Editing a minibinder against a LysR substrate-binding domain

The target was a LysR substrate binding domain-containing protein from Micrococcus terreus, and the binder was a 63-residue miniprotein. All structures and changes in binding described here were predicted by computation, and none was measured.

Target sequence: MAAFHEAHPRVDLDFVAGSQDEICAQVLQGRLDLAVTYDLALPPGLQVTSLNAARPLLVLPADHRLADQEQVRLAEVIEEPMIVLDISPSRENTARIFRDAGLQPHVAFRTSDFEVTRSLVAKGLGYAILVQRPAGDLSYGGEPLAVKSSGEDVAPLGVIMVRNPQLRPSTAATALAAVVDRVARQDLWPG

Starting design: VEVVYYVVKLRGRFYRFAIEIDEDDVDDLSLAIREVEEDGEPYLEVVVRRRGRPPEVRRARLR

Here is the predicted structure of the unmutated complex.
């Protein structure tokens, strides 16, 4: 950091520990000017702007029998072990997906970490359903994965911007929101 | 001059951006966010561009 910063750093980036509820609370309290997230399990009181859609994808071991198909339906893997990312809102979305499909998965593992989930799939312990961009077909440990669309079996998630409707945005916050909106609508947004 | 705070969810984690924006930036701000790899380690890279200034690049390690 310090070696590459001028005397007046104008951009900072950091990891934020917390849940969607905690981030949305900070928006409502005015501690965050905006947030970009998925349109599941939102608390009331937010102003929501639709930016784009993301489709949860089926994540398989790279050597899976279906890895060469362009699309894999949920029914084709329903008898295999599933690894569930068991954190909100992913937990709720998983329940919705299988309820809407009329299917019951065989849950072998529940995890609390996105990359752990991908690593377990890469090790051949089961499949997962995750929201991710197609780029990055490797697990965190560099193990190959196959990432497949399930077509209409899996409804898309809205990518949204949330703001506090009770606060008048500054000119600066409005400018940033416009930039974020443009980037998100052009599919340049990393998943 | 104002610092604008926004958060984005990426790969199951939240990342907070604090971006200083002044009146000269309002009409000419651009942003790029991407995943990059360096020495086998994945990073989230953010590039902010402002009129007449060098790009500002920040990285946070993906875990």
């Amino acid at each position: 950091m310090a070696a590459f910063h001028e005397a007046h750093p104008r951009v900072d980036l950091d990891f934020v520990a917390g849940s969607q509820d905690e981030i949305c609370a900070q928006v409502l309290q005015g501690r965050l000017d905006l947030a970009v997230t998925y349109d599941l399990a939102l608390p009331p009181g937010l102003q929501v702007t639709s930016l784009n859609a993301a489709r949860p994808l089926l994540v398989l071991p790279a050597d899976h029998r279906l890895a060469d198909q362009e699309q894999v339906r949920l029914a084709e893997v329903i008898e295999e072990p599933m690894i569930v990312l068991d954190i909100s809102p992913s937990r709720e979305n998983t329940a919705r997906i299988f309820r809407d499909a009329g299917l019951q998965p065989h849950v072998a593992f529940r995890t609390s970490d996105f990359e752990v989930t991908r690593s377990l799939v890469a090790k051949g312990l089961g499949y997962a359903i995750l929201v991710q961009r197609p780029a990055g077909d490797l697990s965190y440990g560099g193990e190959p994965l196959a990432v497949k669309s399930s077509g209409e079996d899996v409804a898309p998630l809205g990518v949204i911007m949330v703001r506090n409707p009770q606060l008048r945005p500054s000119t600066a916050a409005t400018a940033l929101a416009a930039v974020v909106d443009r980037v998100a609508r052009q599919d340049l947004w990393p998943g | 001059v104002e610092v604008v705070y926004y958060v984005v969810k990426l790969r199951g984690r939240f990342y907070r951006f604090a971006i200083e924006i002044d009146e000269d930036d309002v009409d000419d701000l651009s942003l790029a966010i991407r995943e990059v790899e360096e020495d086998g380690e994945p990073y989230l890279e953010v590039v902010v561009r402002r009129r007449g200034r060098p790009p500002e690049v920040r990285r946070a390690r993906l875990r």

The starting design sat between two target strands, pairing with each through backbone hydrogen bonds. Its first strand ran along target D33 to V36, and its second along target R10 to V16. Binder V4, Y6, I21, V26 and L29 lay against a target helix carrying A172, L176, V179 and V180. Binder E20, D22 and D25 formed salt bridges with target R10, while binder R11 and R13 did so with target E115 and D113, respectively. This design was the first running best.

Step 1. Changing F to N at position 17 together with E to F at position 20 made the modelled interaction much weaker. Binder F17 had packed against target L13, and E20 had formed a hydrogen bond with target H8 and a salt bridge with R10. The variant could not be placed on the target with confidence, so its contacts were unknown. Losing either a hydrophobic ring or a complementary charge could have been costly, and the pair was discarded.

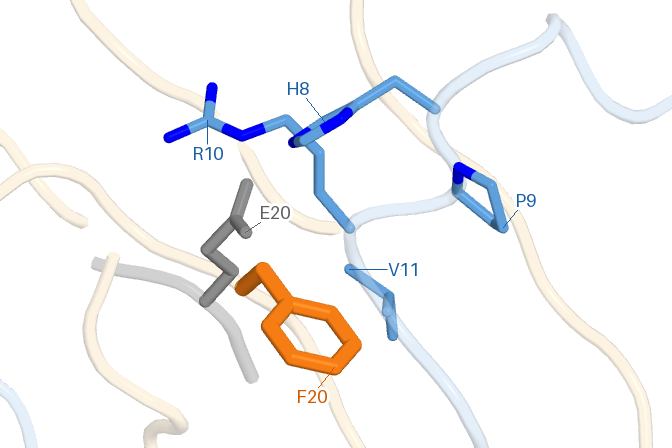
E to F at position 20 near target H8, P9, R10 and V11, with the variant laid onto the earlier pose (old side chain gray, new one orange, target residues blue). Each close-up shows one of several predicted models, with close polar atoms joined by dashes; some don't hold up in repeat predictions, and the text doesn't count them.

Step 2. The edit Y to L at position 6 was expected to help. The tyrosine had rested on target L34, L176 and V180, and leucine kept L34 and L176. Elsewhere, binder E56 gained a hydrogen bond to the backbone of target R10, and binder R63 reached target Y140. A smaller side chain without a hydroxyl may have fitted this nonpolar pocket more comfortably. The variant became the running best.

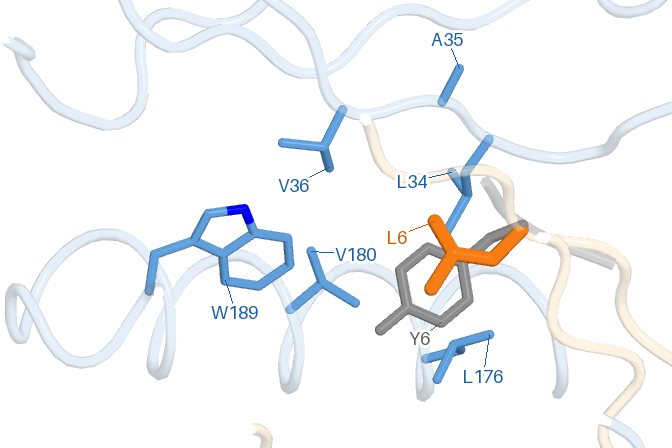
Y to L at position 6, among target L34, V36, L176, V180 and W189.

Step 3. With V to A at position 7, the modelled interaction stayed about the same. Alanine still touched target I23 and L32 and kept the backbone hydrogen bonds to L34 and V36, while binder F14 traded target G18 and S19 for T37. Backbone pairing seemed to matter more here than side-chain bulk. The running best kept its valine.

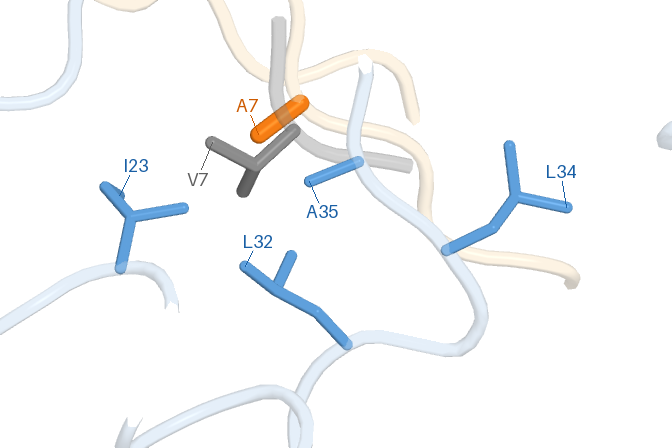
V to A at position 7, beside target I23, L32, L34 and A35.

Step 4. The modelled interaction got weaker with E to H at position 2. Histidine still packed on target A172 and removed a negative charge from the neighborhood of target D33, but it lost the glutamate's hydrogen bond to target S170. That bond was probably worth more than the relief from repulsion, and E2 stayed.

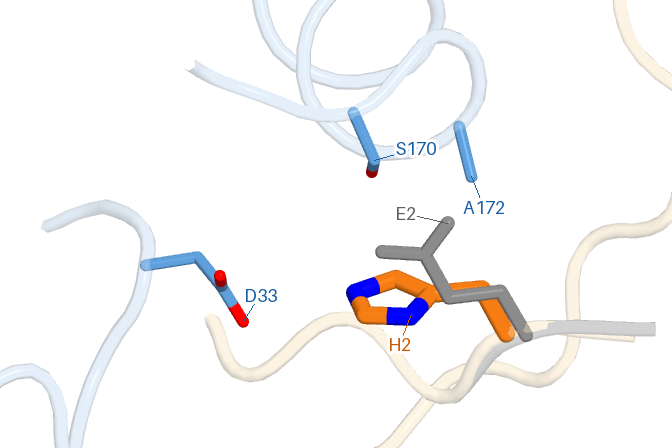
E to H at position 2, near target D33, S170 and A172.

Step 5. F to Y at position 17 was expected to hurt. Either ring packed against target L13, but other contacts shifted. Binder Y15 gained target F15, for example, while binder K9 lost a hydrogen bond to the backbone of target S88 and binder I19 left target V11. The added hydroxyl found no partner on the target and may have been awkward in nonpolar surroundings, which would also fit the polar asparagine of step 1. F17 was retained.

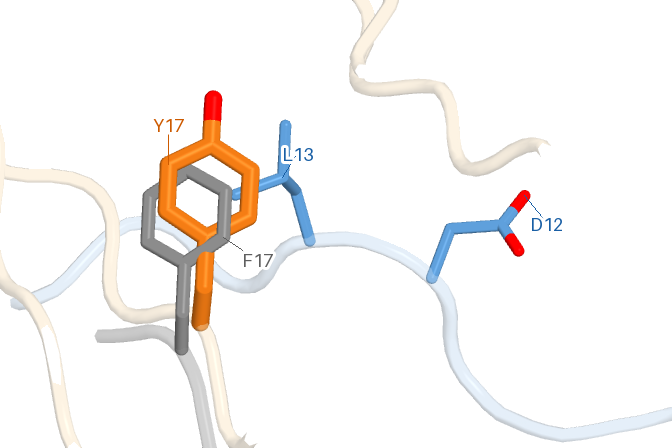
F to Y at position 17, next to target D12 and L13.

Step 6. Changing K to Y at position 9 made the modelled interaction stronger. Lysine, at the end of the first strand pairing, had packed on target T37 and Y38 and hydrogen-bonded to the backbone of S88. Tyrosine kept that packing and the backbone bond to V36, added contact with P89, and bonded to S90 in place of S88. Binder F14 also reached target P89. Aromatic rings stack well against proline, so the gain plausibly came from a broad ring with a polar tip. The running best now carried L6 and Y9.

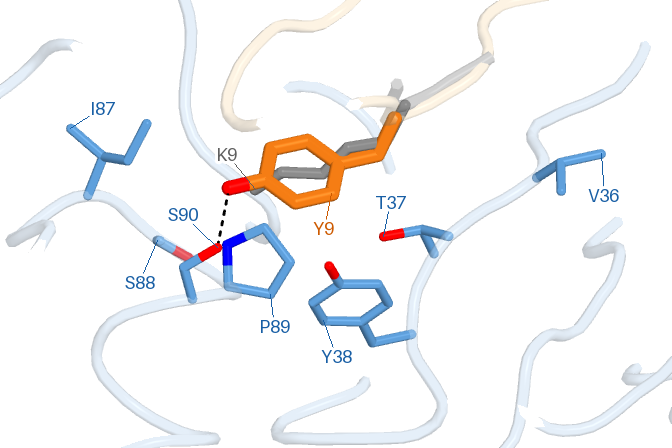
K to Y at position 9, with target V36, T37, Y38, S88, P89 and S90.

Step 7. I to K at position 21 was expected to hurt a great deal. Both side chains touched target A172, although the loop residue V26 of the binder lost target A175. So small a change in contacts did not explain so large an effect. One possibility was the cost of holding a charge against the nonpolar face of the helix. The edit was dropped.

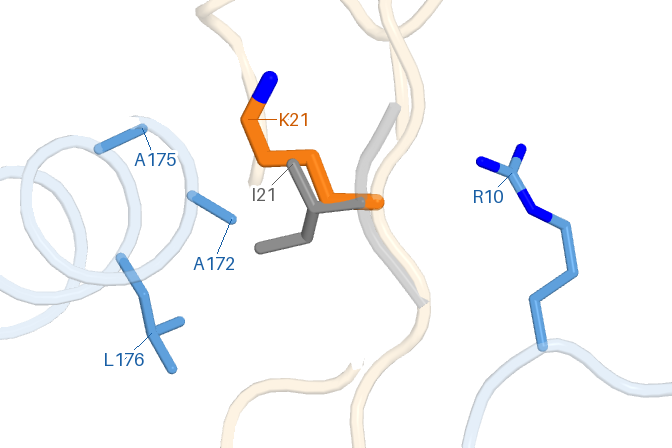
I to K at position 21, near target R10, A172, A175 and L176.

Step 8. V to F at position 26, combined with L to W at position 44, left the modelled interaction essentially unchanged. Binder F26 kept target T171 and exchanged A175 for A172. Binder L44 had only grazed target L13 and P190, whereas tryptophan packed against P190. Meanwhile, binder R11 lost its salt bridge with target E115. Gains and losses may have cancelled, and neither larger side chain was carried forward.

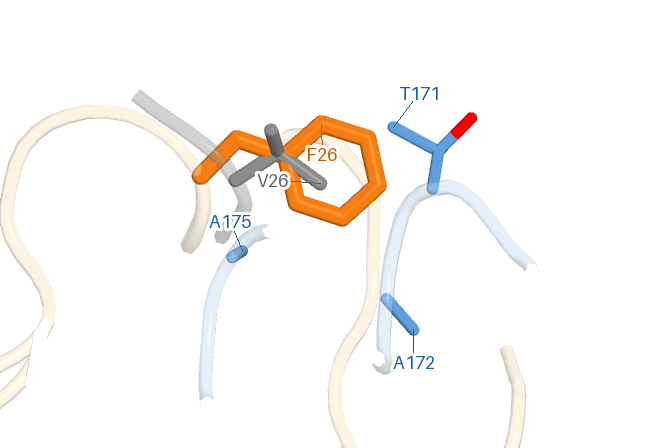
V to F at position 26, beside target T171, A172 and A175.

Step 9. A weaker modelled interaction followed R to L at position 59. This arginine, on the binder's fifth strand, had hardly reached target L13, and the leucine lay against target R10 instead. Binder L44 gained target P190, but the salt bridge from binder R11 to target E115 disappeared. Step 8 had lost the same bridge with no net penalty, so the contacts offered no clear explanation. R59 remained.

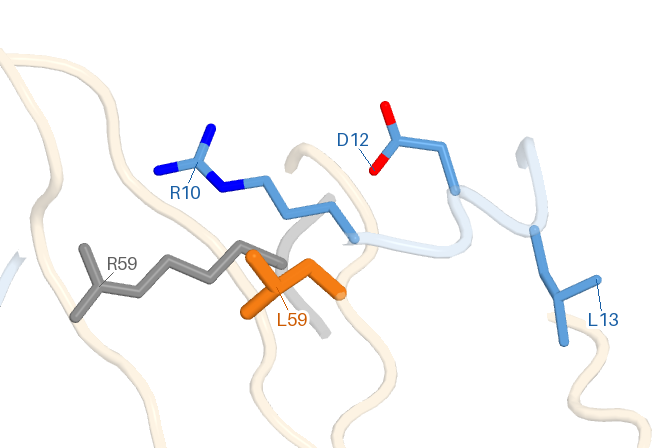
R to L at position 59, near target R10, D12 and L13.

Step 10. Together, R to P at position 11 and D to L at position 22 were expected to hurt. Proline gave up the salt bridge with target E115, though it kept F114, reached V131, R133 and G191, and made a backbone hydrogen bond to R133. Leucine lost the aspartate's salt bridge with target R10 and made no lasting contact. Binder Y9 also lost its bond to target S90, and binder F14 left target P89. The new packing apparently could not repay these losses, but neither edit could be blamed alone. Both were set aside.

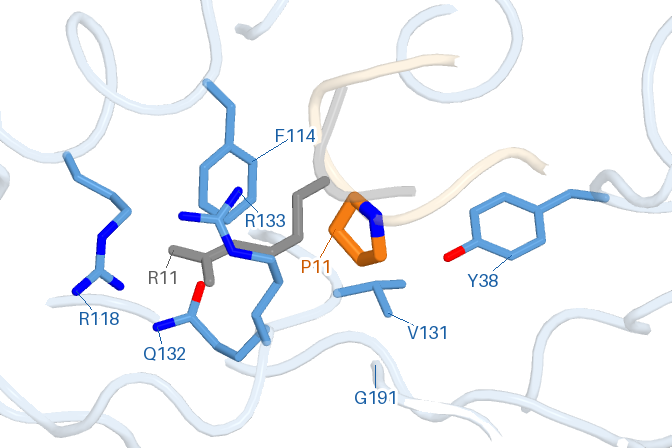
R to P at position 11, among target Y38, F114, V131, R133 and G191.

Step 11. Y to S at position 9 weakened the modelled interaction. Serine kept the backbone bond to target V36 and the contact with T37, but lost Y38, P89 and the hydrogen bond to S90. Binder L6 and V8 also slipped away from target L176 and V36, respectively. Read alongside step 6, this suggested that a hydroxyl was useful here only on a side chain large enough to span the site. The running best kept Y9.

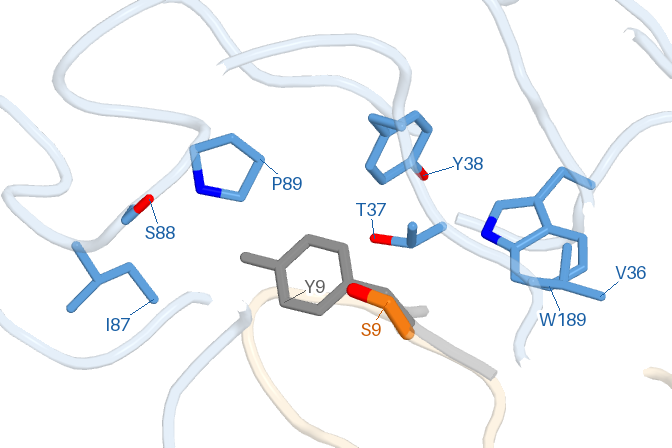
Y to S at position 9, with target V36, T37, Y38, S88 and P89.

Step 12. The modelled interaction got weaker with P to A at position 55 and E to F at position 56. Neither residue at position 55 made a stable contact with the target. Binder E56 had packed on target V11, but phenylalanine found no lasting partner. Contacts shifted elsewhere too, with binder I21 gaining target L176 and binder L6 losing it. A looser loop or the loss of the glutamate could have been responsible, and the pair was not kept.

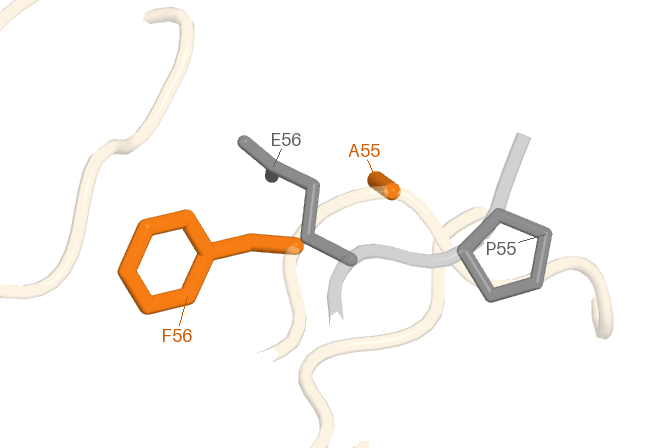
P to A at position 55 and E to F at position 56, with the old binder laid onto the new pose and no target residue close enough to be drawn.

Step 13. L to A at position 29 made the modelled interaction far weaker. From a binder loop, the leucine had packed against L176 and V179 on the target helix. Alanine lost that packing and made only a backbone hydrogen bond to target R182, while binder E56 left target V11. Leucine therefore appeared to be a hydrophobic anchor that a methyl group could not replace, and it stayed.

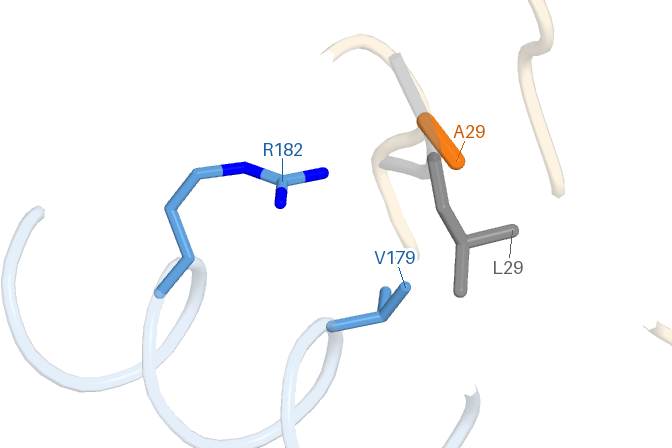
L to A at position 29, near target V179 and R182, with the old binder laid onto the new pose.

Step 14. R to K at position 16 was expected to make little difference. Lysine preserved the backbone pairing with target D14 and the packing on V16, and it also touched L32. Either long, positively charged side chain seemed adequate on this part of the second strand. The running best was unchanged.

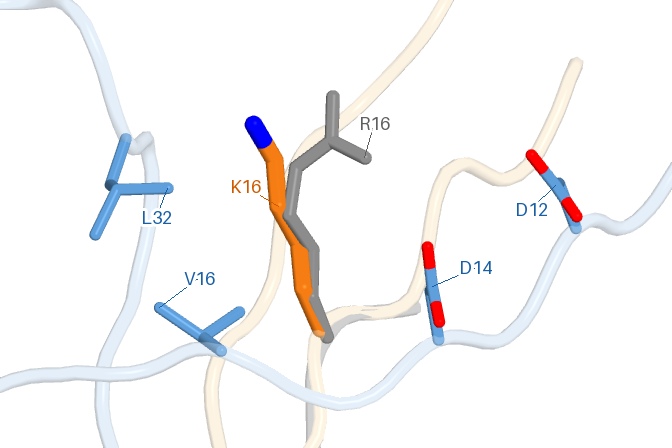
R to K at position 16, beside target D12, D14, V16 and L32.

Step 15. Y to M at position 5 and I to V at position 19 together left the modelled interaction about level. Methionine reproduced the tyrosine's packing on target L32 and its backbone bonds to D33 and L34. Valine, like isoleucine, touched target V11 and L176. Both positions seemed to accept another hydrophobic residue, at least in combination, but neither edit was adopted.

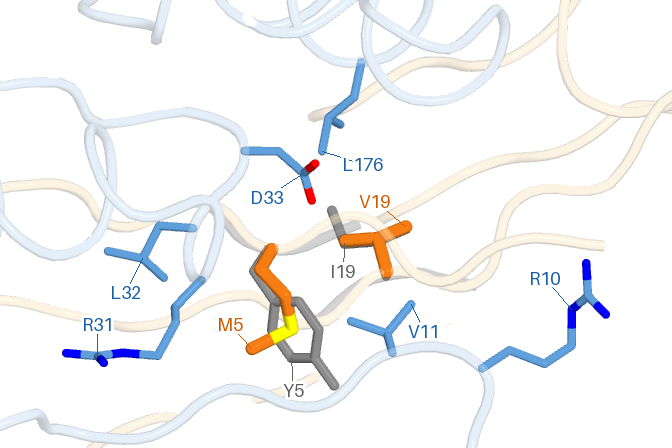
Y to M at position 5 and I to V at position 19, with target V11, L32, D33 and L176.

Step 16. Changing I to E at position 21 was expected to hurt. Glutamate still touched target A172, but the neighboring binder residues E20 and D22 lost their salt bridges with target R10. Another acid may have disturbed that cluster. Since lysine had also fared poorly in step 7, the broader inference was that this position disfavored a charge of either sign. I21 was retained.

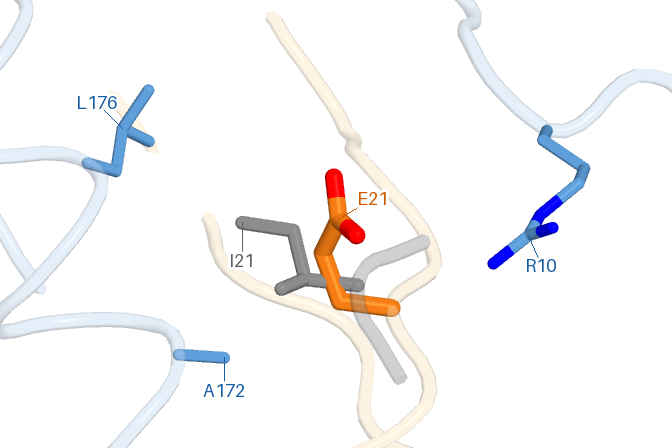
I to E at position 21, near target R10, A172 and L176.

Step 17. S to G at position 30 and L to G at position 31 made the modelled interaction stronger. At the start of the binder's third strand, S30 had only brushed target V179, while L31 had packed against it. The glycines made just glancing contact with V179, with G30 also near target R182 and G31 near V183. Binder L29, however, gained a backbone hydrogen bond to target R182 while keeping its hydrophobic packing. Extra flexibility or room may have let the loop settle against the helix, although neither glycine was tested alone. This variant became the running best.

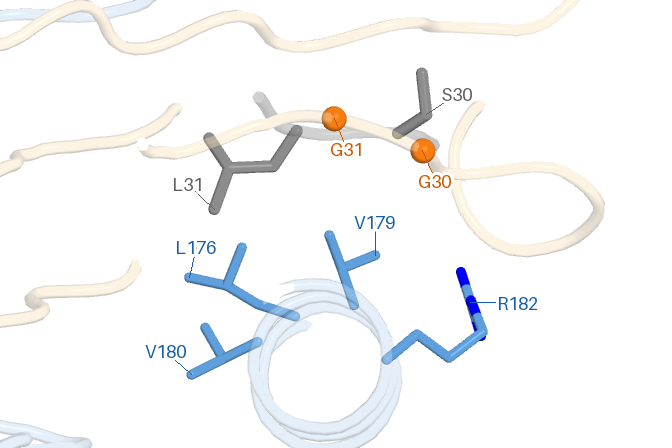
S to G at position 30 and L to G at position 31, beside target L176, V179, V180 and R182.

The best design overall carried Y to L at position 6, K to Y at position 9, S to G at position 30 and L to G at position 31. Its modelled interaction was much stronger than that of the starting design, and its interface was predicted with confidence.

Final design: VEVVYLVVYLRGRFYRFAIEIDEDDVDDLGGAIREVEEDGEPYLEVVVRRRGRPPEVRRARLR

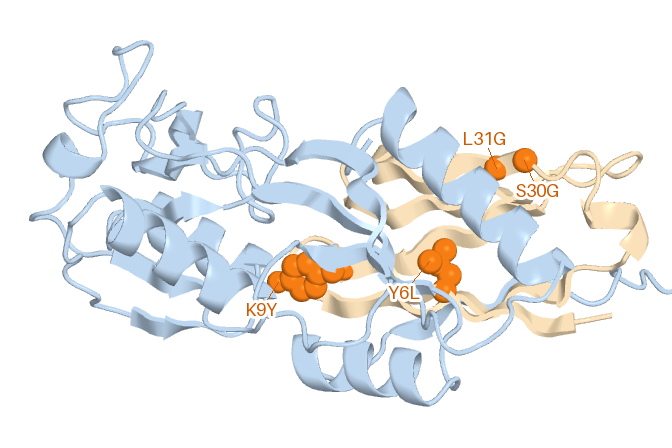
The whole final complex, with the target pale blue, the binder pale orange and the side chains that differ from the start as orange spheres.

For this target, the predictions favored a binder that paired with both target strands, using positions 5 to 9 along target D33 to V36 and positions 14 to 20 along target R10 to V16. Around that framework they favored nonpolar side chains: leucine at 6 by target L34 and V180, phenylalanine at 17 on L13, isoleucine at 21 on A172, and leucine at 29 on L176 and V179, followed by the glycine pair. Position 9 did best with tyrosine, which reached target P89 and S90.

Among polar contacts, the predictions favored keeping binder E2 at target S170 and, less certainly because they were only edited in pairs, binder E20, D22 and E56 near target R10 and V11. Positions 5, 7, 16 and 19 tolerated the modest replacements tried, and added bulk at 26 and 44 brought no predicted gain. The clearest things to avoid were a charge at 21, a small side chain at 9 or 29, added polarity at 17, and leucine in place of R59.